# Mutations in a minibinder against Cmr5

The binder covers a surface of Cmr5, a CRISPR type III-B/RAMP module-associated protein from Bacillota, formed by a helix near the N-terminus, the loop that follows it, and a helix end and loop near the C-terminus. All structures and binding changes described here are computed, not measured.

Target sequence: MENKRKIDEYIPKAINSLSKNKKIVINGEIKSGFAGQIATFSVAVSTGSLLSAVAFFSEKKQSAVERQELMNVIYEIITGESASGNDTNNSKAVLLSYVKKKYEQTHSQKGDVGSLLDYGQLQQDILNAAIAVKLAINFFPKEKNKGENGR

Starting design, 74 residues: SDRLIRLFLRTMEEELIKILVELREAREAGDPERAEELWDRFENLVRALKNWKENGRISDEQFEAVMAKVRAVQ

Structure prediction before any mutation:
């Protein structure tokens, strides 16, 4: 049950990161589509590779559902560092850079079994963070046009 | 589930209280831009919690219990 305890540890961090992200949470409501995107990310990691999934989701898109912001949330959960401290004019993808660094350590000739275990642990930590994000998203009210109080 | 609801309520209470403490510190330090950011975040979290109550995810009693503790920090 180590993963369940990690997910529970990550849930408060996910709430905190989401509540600060004005591209995901607006007026206390989450834009529709983010729950589907985080679920798709989890599947992509599980069935493909961590690096490929993070690279694909870090691609900047002009849409109502900016999936790269989910990568920023995961980065903040995993590292405890703010994703917003980077130069956004260069469109830097902080989680991708972090995962690339860990991936390259597994290819180093100075790498060893310990480096492989660290990368595997990172993948599991990111999957657990994604579950925590999905749970946190589901507790925020969803943005809606229909059924809104007509005030 | 009840466990997740209690976790979220505890988390919201703790975050709202933390924001109020940080808001007081920002005002004492003469940092109005940080104070505005903290107040905006506070409002977003209170609105989300209020919508939980309005959508039936938590009871009026649960909502008021959180807000009473938050108000006591003033």
């Amino acid at each position: 049950m180590e993963n369940k305890r990690k997910i529970d540890e990550y849930i408060p961090k996910a709430i905190n990161s989401l509540s600060k992200n004005k591209k995901i949470v607006i007026n206390g409501e989450i834009k529709s589509g983010f729950a589907g995107q985080i679920a798709t990310f989890s599947v992509a990691v599980s069935t493909g590779s961590l690096l490929s999934a993070v690279a694909f989701f870090s691609e900047k898109k002009q849409s109502a559902v900016e999936r790269q912001e989910l990568m920023n949330v995961i980065y903040e959960i995993i590292t405890g560092e703010s994703a917003s401290g980077n130069d956004t004019n260069n469109s830097k993808a902080v989680l991708l850079s972090y995962v690339k660094k860990k991936y390259e350590q597994t290819h180093s000739q100075k790498g060893d079994v310990g480096s492989l275990l660290d990368y595997g642990q990172l993948q599991q930590d990111i999957l657990n963070a994604a579950i925590a994000v999905k749970l946190a998203i589901n507790f925020f009210p969803k943005e809606k046009n229909k059924g809104e109080n007509g005030r | 589930s009840d466990r997740l609801i209690r976790l979220f309520l505890r988390t919201m209470e703790e975050e709202l209280i933390k924001i109020l403490v940080e808001l007081r510190e920002a005002r004492e330090a003469g940092d109005p831009e940080r104070a505005e950011e903290l107040w905006d975040r506070f409002e977003n979290l209170v609105r989300a919690l209020k919508n939980w109550k309005e959508n039936g995810r938590i009871s009026d009693e649960q909502f008021e219990a959180v807000m009473a503790k938050v108000r006591a920090v003033q």

In the starting model, the binder's first helix lies against target Asp8, Ile11, Pro12 and Ile15 and reaches Phe139. Its second helix runs from target Asn16, Ser19 and Lys20 to Asn27, Phe140 and Pro141. Each variant is compared with the reference, the best design up to that point.

## R47H

If the binder is given R47H, it will likely bind the target less well. Arg47, on the second helix, rests against target loop residue Asn27. The shorter histidine may not reach that loop, but the variant has no reliable pose in which to check. Arg47 is kept.

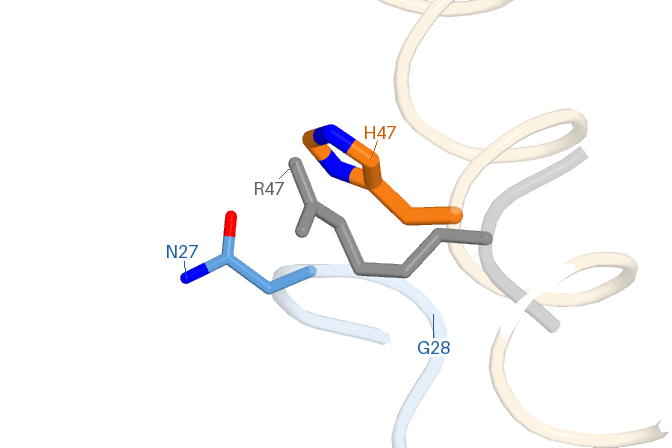
R47H beside target Asn27 and Gly28, with the old side chain gray, the new one orange and target residues blue. The close-ups each come from a single predicted structure, whose polar contacts are dashed; the discussion ignores those that don't recur across predictions.

## E15L

Once E15L is made, the predicted interaction is strengthened. Glu15, on the first helix, only grazes target Asn16, whereas leucine packs against it, probably because an uncharged side chain is easier to bury there. Binder Arg3 also loses its proximity to the like-charged target Lys4, and Arg47 stops packing on target Asn27. This variant becomes the reference.

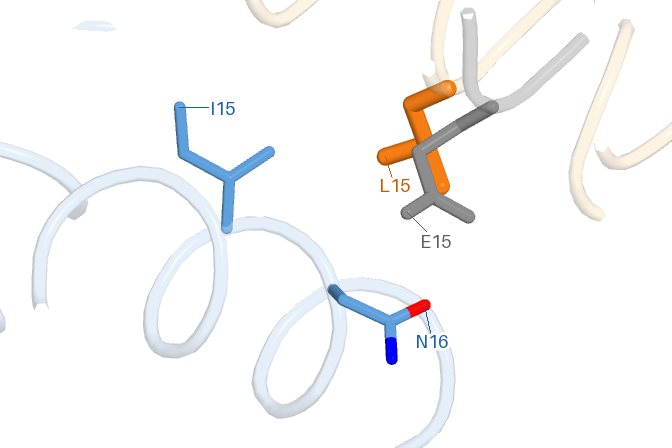
E15L with target Ile15 and Asn16.

## R41F

R41F brings a large decline in predicted binding. Arg41, on the second helix, hydrogen-bonds to target Asn16 and Ser19 and lies against Lys20. A rigid, nonpolar ring may fit this polar patch poorly, although the variant cannot be placed with confidence. The mutation is dropped.

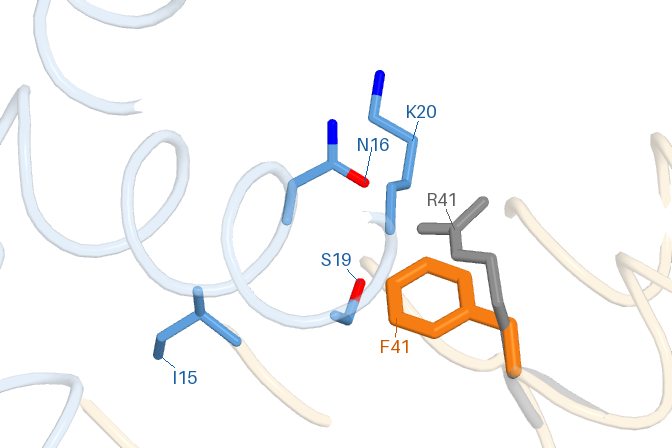
R41F laid onto the earlier design's pose, with target Ile15, Asn16, Ser19 and Lys20.

## A48G

Against the target, A48G makes for a worse predicted binder. The methyl group of Ala48, on the second helix, packs against target Phe140, while glycine only brushes Phe139 and Pro141. Binder Arg47 regains its packing on target Asn27, but a lost nonpolar contact and a more flexible helix plausibly cost more. Ala48 stays.

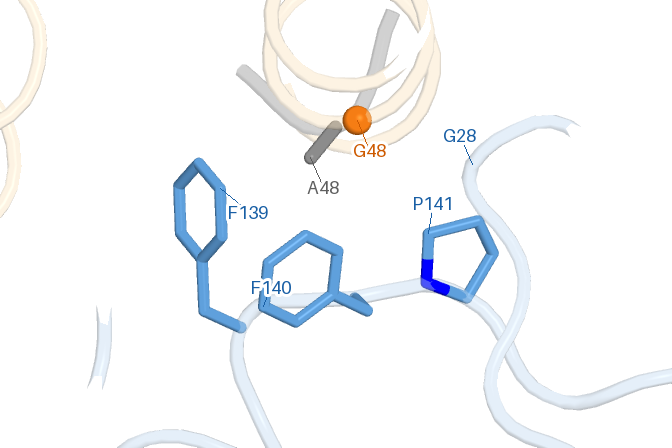
A48G with target Gly28, Phe139, Phe140 and Pro141.

## R47M

Applied to the reference, R47M is predicted to disfavor binding. Arg47 here hydrogen-bonds to the backbone of target Asn27; methionine cannot donate that bond and makes no lasting contact. Binder Arg3 also returns to the vicinity of target Lys4. Together with R47H, this suggests that the loop suits a long hydrogen-bond donor, and arginine is retained.

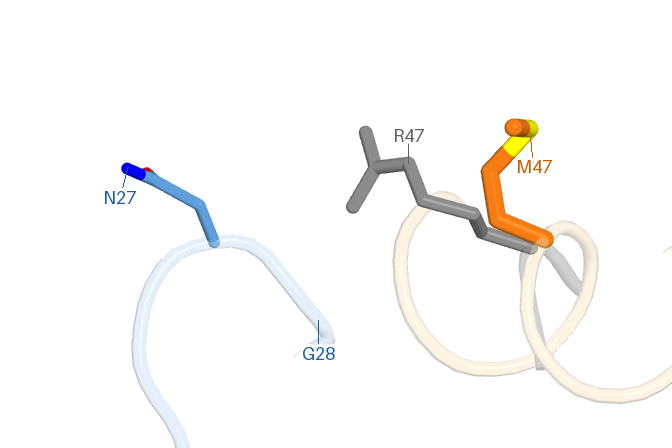
R47M with target Asn27 and Gly28.

## W52Q

Given W52Q, the binder will likely bind the target far better. On the second helix, glutamine does what Trp52 does, hydrogen-bonding to the backbone of target Phe139 and packing on that residue. The differences lie elsewhere: binder Leu4 now meets Phe139, and binder Asn44 bonds to the backbone of target Ser19 and packs on Val25, while binder Phe8 leaves target Ile15. The slimmer side chain may let both helices settle more favorably. W52Q joins E15L in the reference.

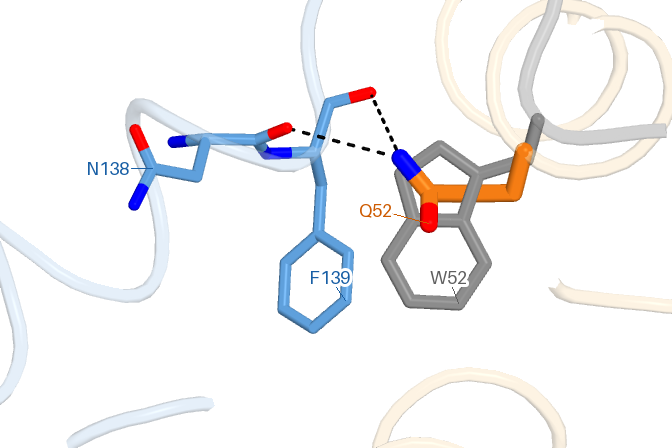
W52Q with target Asn138 and Phe139.

## R41T

With R41T in place, the modelled interaction is stronger. Threonine gives up the hydrogen bond from Arg41 to target Asn16, keeps the contact with Lys20 and adds packing on Ser19, which binder Asn44 now packs against too. Given the result with phenylalanine, the benefit probably comes from a compact polar group that also removes a positive charge beside the target lysine. R41T is carried forward.

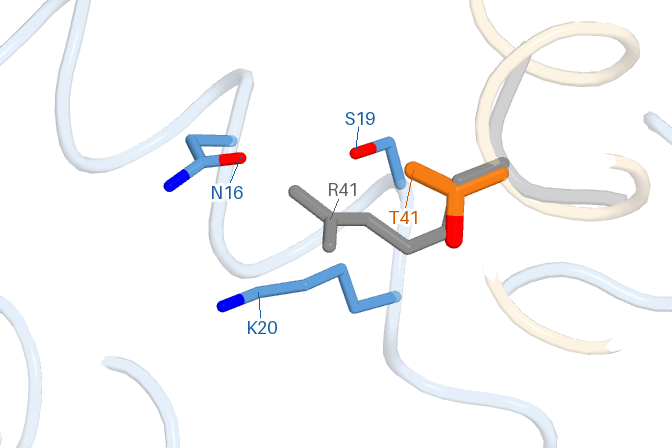
R41T with target Asn16, Ser19 and Lys20.

## A48K

The predicted outcome of A48K is a steep decline in binding. The contact between Ala48 and target Phe140 disappears, and the binder adopts a different pose in which lysine has no stable partner. A long, charged side chain probably cannot occupy the space that holds a methyl group. The reference is unchanged.

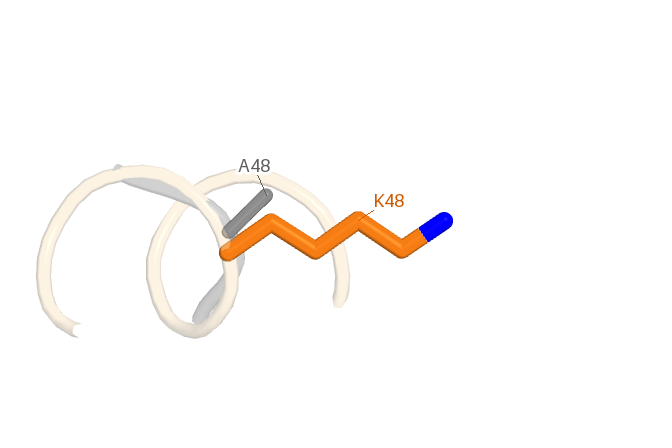
A48K, with the old binder laid onto the new pose and no target residue close enough to be drawn.

## Q52Y

Q52Y makes for a much worse binder in the prediction. Gln52 hydrogen-bonds to the backbone of target Asn138 and Phe139, whereas tyrosine keeps only the packing on Phe139. Binder Leu4 loses Phe139 and Phe8 returns to target Ile15, as with tryptophan, suggesting that a large ring seats the binder less well. A new salt bridge from binder Asp40 to target Lys22 and a contact between binder Asn44 and target Gly28 do not compensate. Gln52 is kept.

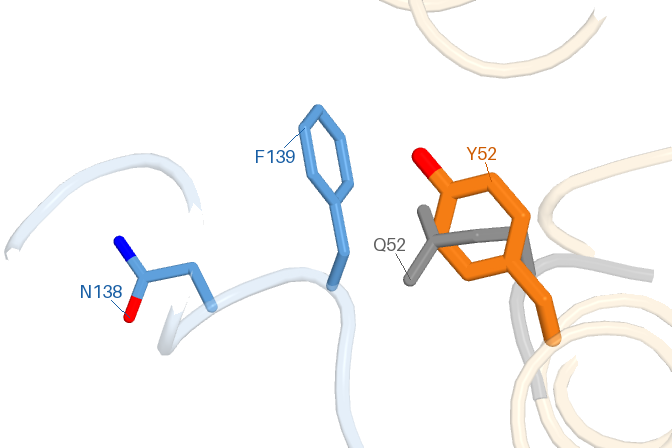
Q52Y with target Asn138 and Phe139.

## N51L

Introduced into the reference, N51L strongly disfavors predicted binding. Asn51, on the second helix, hydrogen-bonds to the backbone of target Phe139 and packs on Pro141. Leucine touches Pro141 and Glu29 but cannot form the bond, a likely cause of the loss. Other contacts shift as well: binder Phe8 gains target Ile15 and Phe140, while binder Leu7 and Thr41 lose target Asp8 and Ser19, respectively. Asn51 stays.

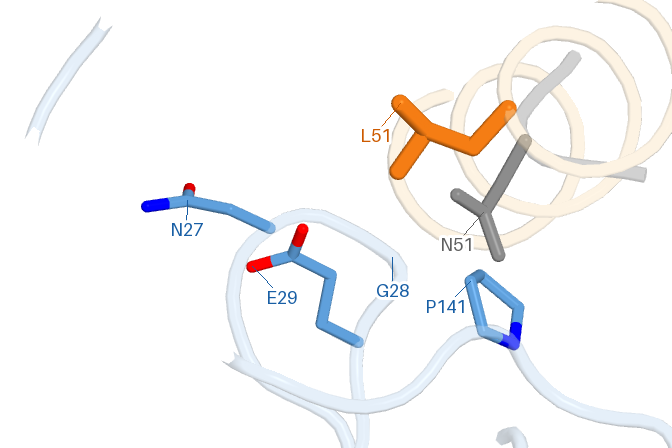
N51L, with the old binder laid onto the new pose, near target Asn27, Gly28, Glu29 and Pro141.

## A48Q

If the binder carries A48Q, it is expected to bind far less well. Glutamine replaces the methyl group that rests on target Phe140, and no dependable pose emerges. Since this neutral residue fares badly, as lysine does, size is the likelier problem than charge alone. Alanine is retained, having also outperformed the smaller glycine.

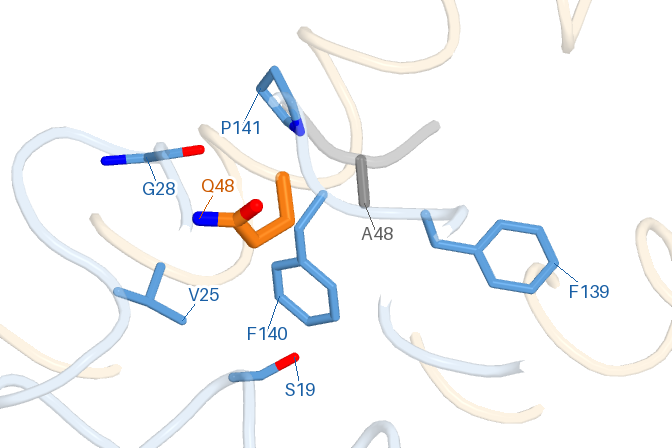
A48Q with target Ser19, Val25, Gly28, Phe139, Phe140 and Pro141.

## F8L

Once F8L is made, the predicted interaction is severely undermined. Both Phe8 and leucine, on the first helix, pack against target Phe139, but in the variant binder Leu4 loses Phe139 and binder Thr11 loses target Ile15. The broad aromatic ring may hold this helix in position in a way that leucine cannot. Phe8 is kept.

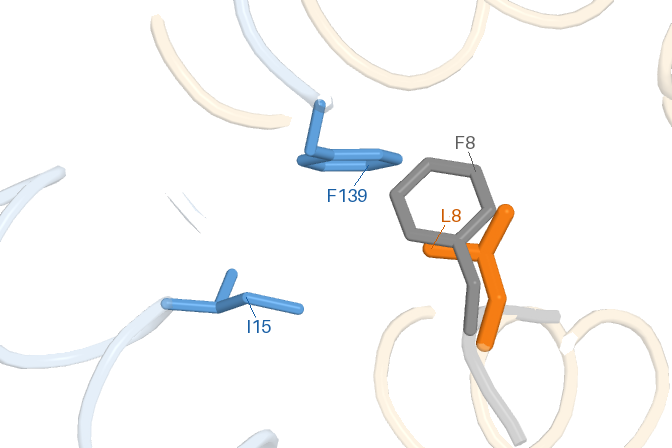
F8L with target Ile15 and Phe139.

## I5V

I5V produces essentially no change in predicted binding. Ile5, on the first helix, makes only glancing contact with target Phe139, and the shorter valine makes none consistently. The position appears peripheral, and the reference keeps isoleucine.

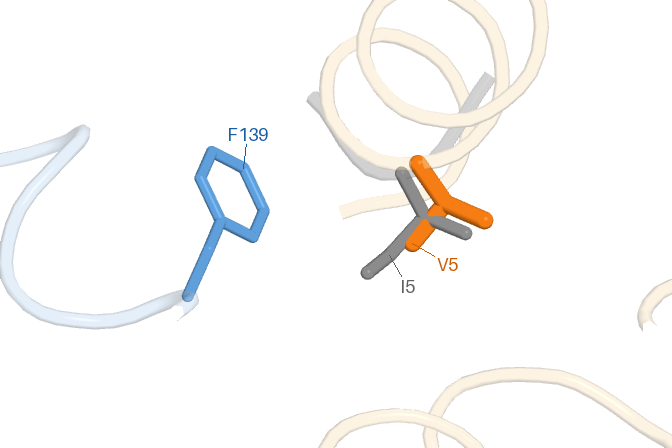
I5V with target Phe139.

## N44Y

Against Cmr5, N44Y yields a far poorer predicted binder. Asn44, on the second helix, hydrogen-bonds to the backbone of target Ser19 and packs on Ser19 and Val25. Tyrosine may be too large for this junction of helix and loop, though its pose is too uncertain to show a clash. The mutation is discarded.

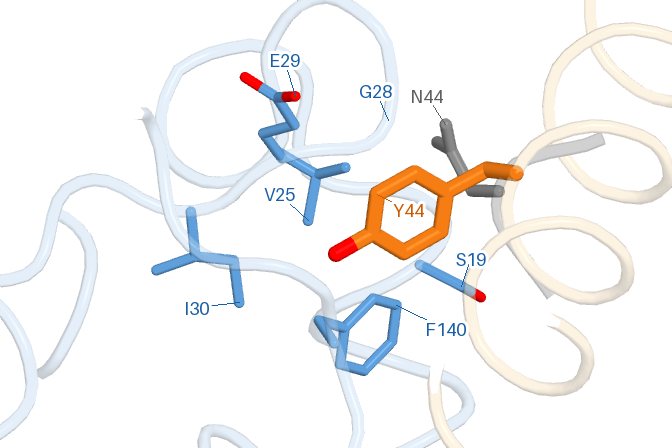
N44Y laid onto the earlier design's pose, with target Ser19, Val25, Gly28, Glu29, Ile30 and Phe140.

## N44H

Applied to the reference, N44H is computed to disfavor binding sharply. Histidine preserves the bond to the target Ser19 backbone and the contact with Val25, but trades packing on Ser19 for Gly28, and binder Leu4 loses target Phe139. The hydrogen bond alone thus seems insufficient; as with tyrosine, a ring probably fits less well than the compact amide. Asn44 stays.

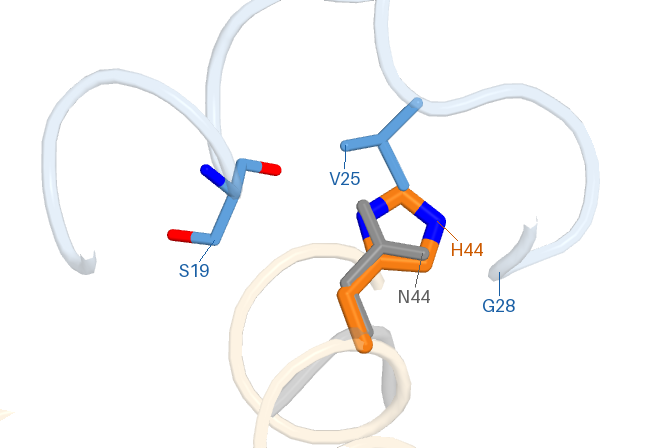
N44H with target Ser19, Val25 and Gly28.

## L4H

If given L4H, the binder will likely bind about as well as before. Leu4, on the first helix, packs against target Phe139, and histidine packs against Leu135 instead. One contact apparently substitutes for the other, so the loss of the Leu4 contact in other variants may be a sign of shifted seating more than a cause of their decline. Leu4 is retained.

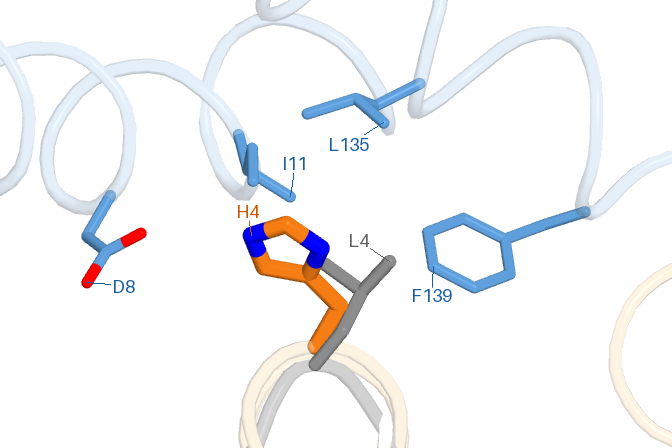
L4H with target Asp8, Ile11, Leu135 and Phe139.

## R57K

With R57K, the modelled interaction is largely preserved. Arg57, in the loop after the second helix, bonds to the backbone of target Asn138 in the starting design but hardly reaches that residue in the reference. Lysine has no persistent contact, and there seems little to lose. The reference is unchanged.

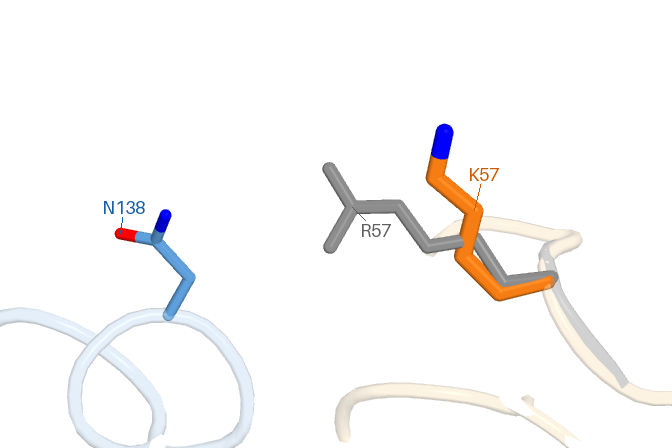
R57K with target Asn138.

## T11S

T11S leads to a large decline in predicted binding. Thr11, on the first helix, packs against target Pro12 and Ile15; serine, lacking the methyl group, keeps only Pro12. Binder Leu4 also loses target Phe139, while binder Leu15 and Arg3 gain contacts with target Ile15 and Lys4, respectively. The methyl group probably fills a small nonpolar space that helps set the helix position. Thr11 is kept.

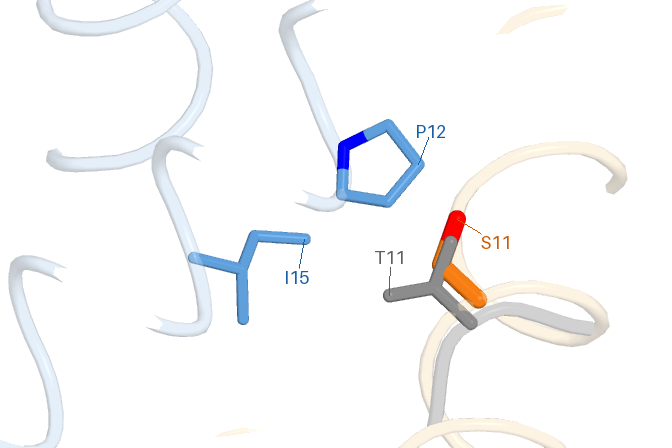
T11S with target Pro12 and Ile15.

## The final design

The best design overall is E15L+R41T+W52Q. Its interface is modelled with confidence, and it is predicted to bind far better than the starting design.

Final sequence: SDRLIRLFLRTMEELLIKILVELREAREAGDPERAEELWDTFENLVRALKNQKENGRISDEQFEAVMAKVRAVQ

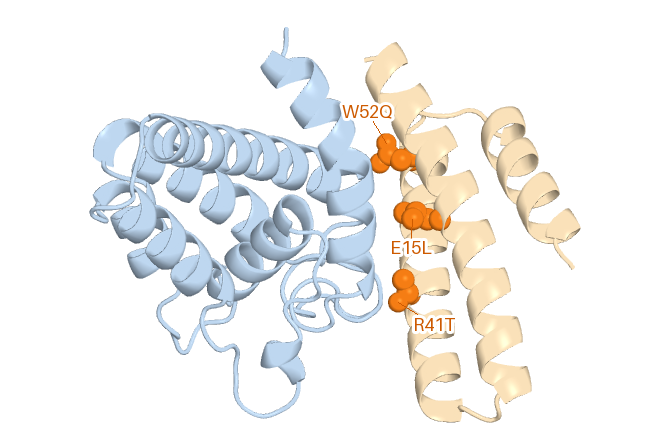
The final complex, with the target pale blue, the binder pale orange and the side chains that differ from the start shown as orange spheres.

## What the target wants from a binder

On the binder's first helix, the predictions favor nonpolar packing: aromatic Phe8 against target Phe139, Thr11 with its methyl group against target Pro12 and Ile15, and leucine at position 15 against target Asn16. Positions 4 and 5, and loop position 57, tolerate the substitutions tried.

On the second helix, they favor close-fitting residues and hydrogen bonds to the target backbone. Binder Asn44 bonds to target Ser19, Arg47 to Asn27, Asn51 to Phe139, and Gln52 to Asn138 and Phe139. Position 41 does best with a small polar threonine beside target Ser19 and Lys20, and position 48 with alanine against target Phe140.

The predictions argue against aromatic rings at binder positions 41, 44 and 52, residues larger or smaller than alanine at 48, and smaller side chains at 8 and 11. They also disfavor replacing Arg47 or Asn51, particularly with nonpolar residues that cannot bond to the target backbone.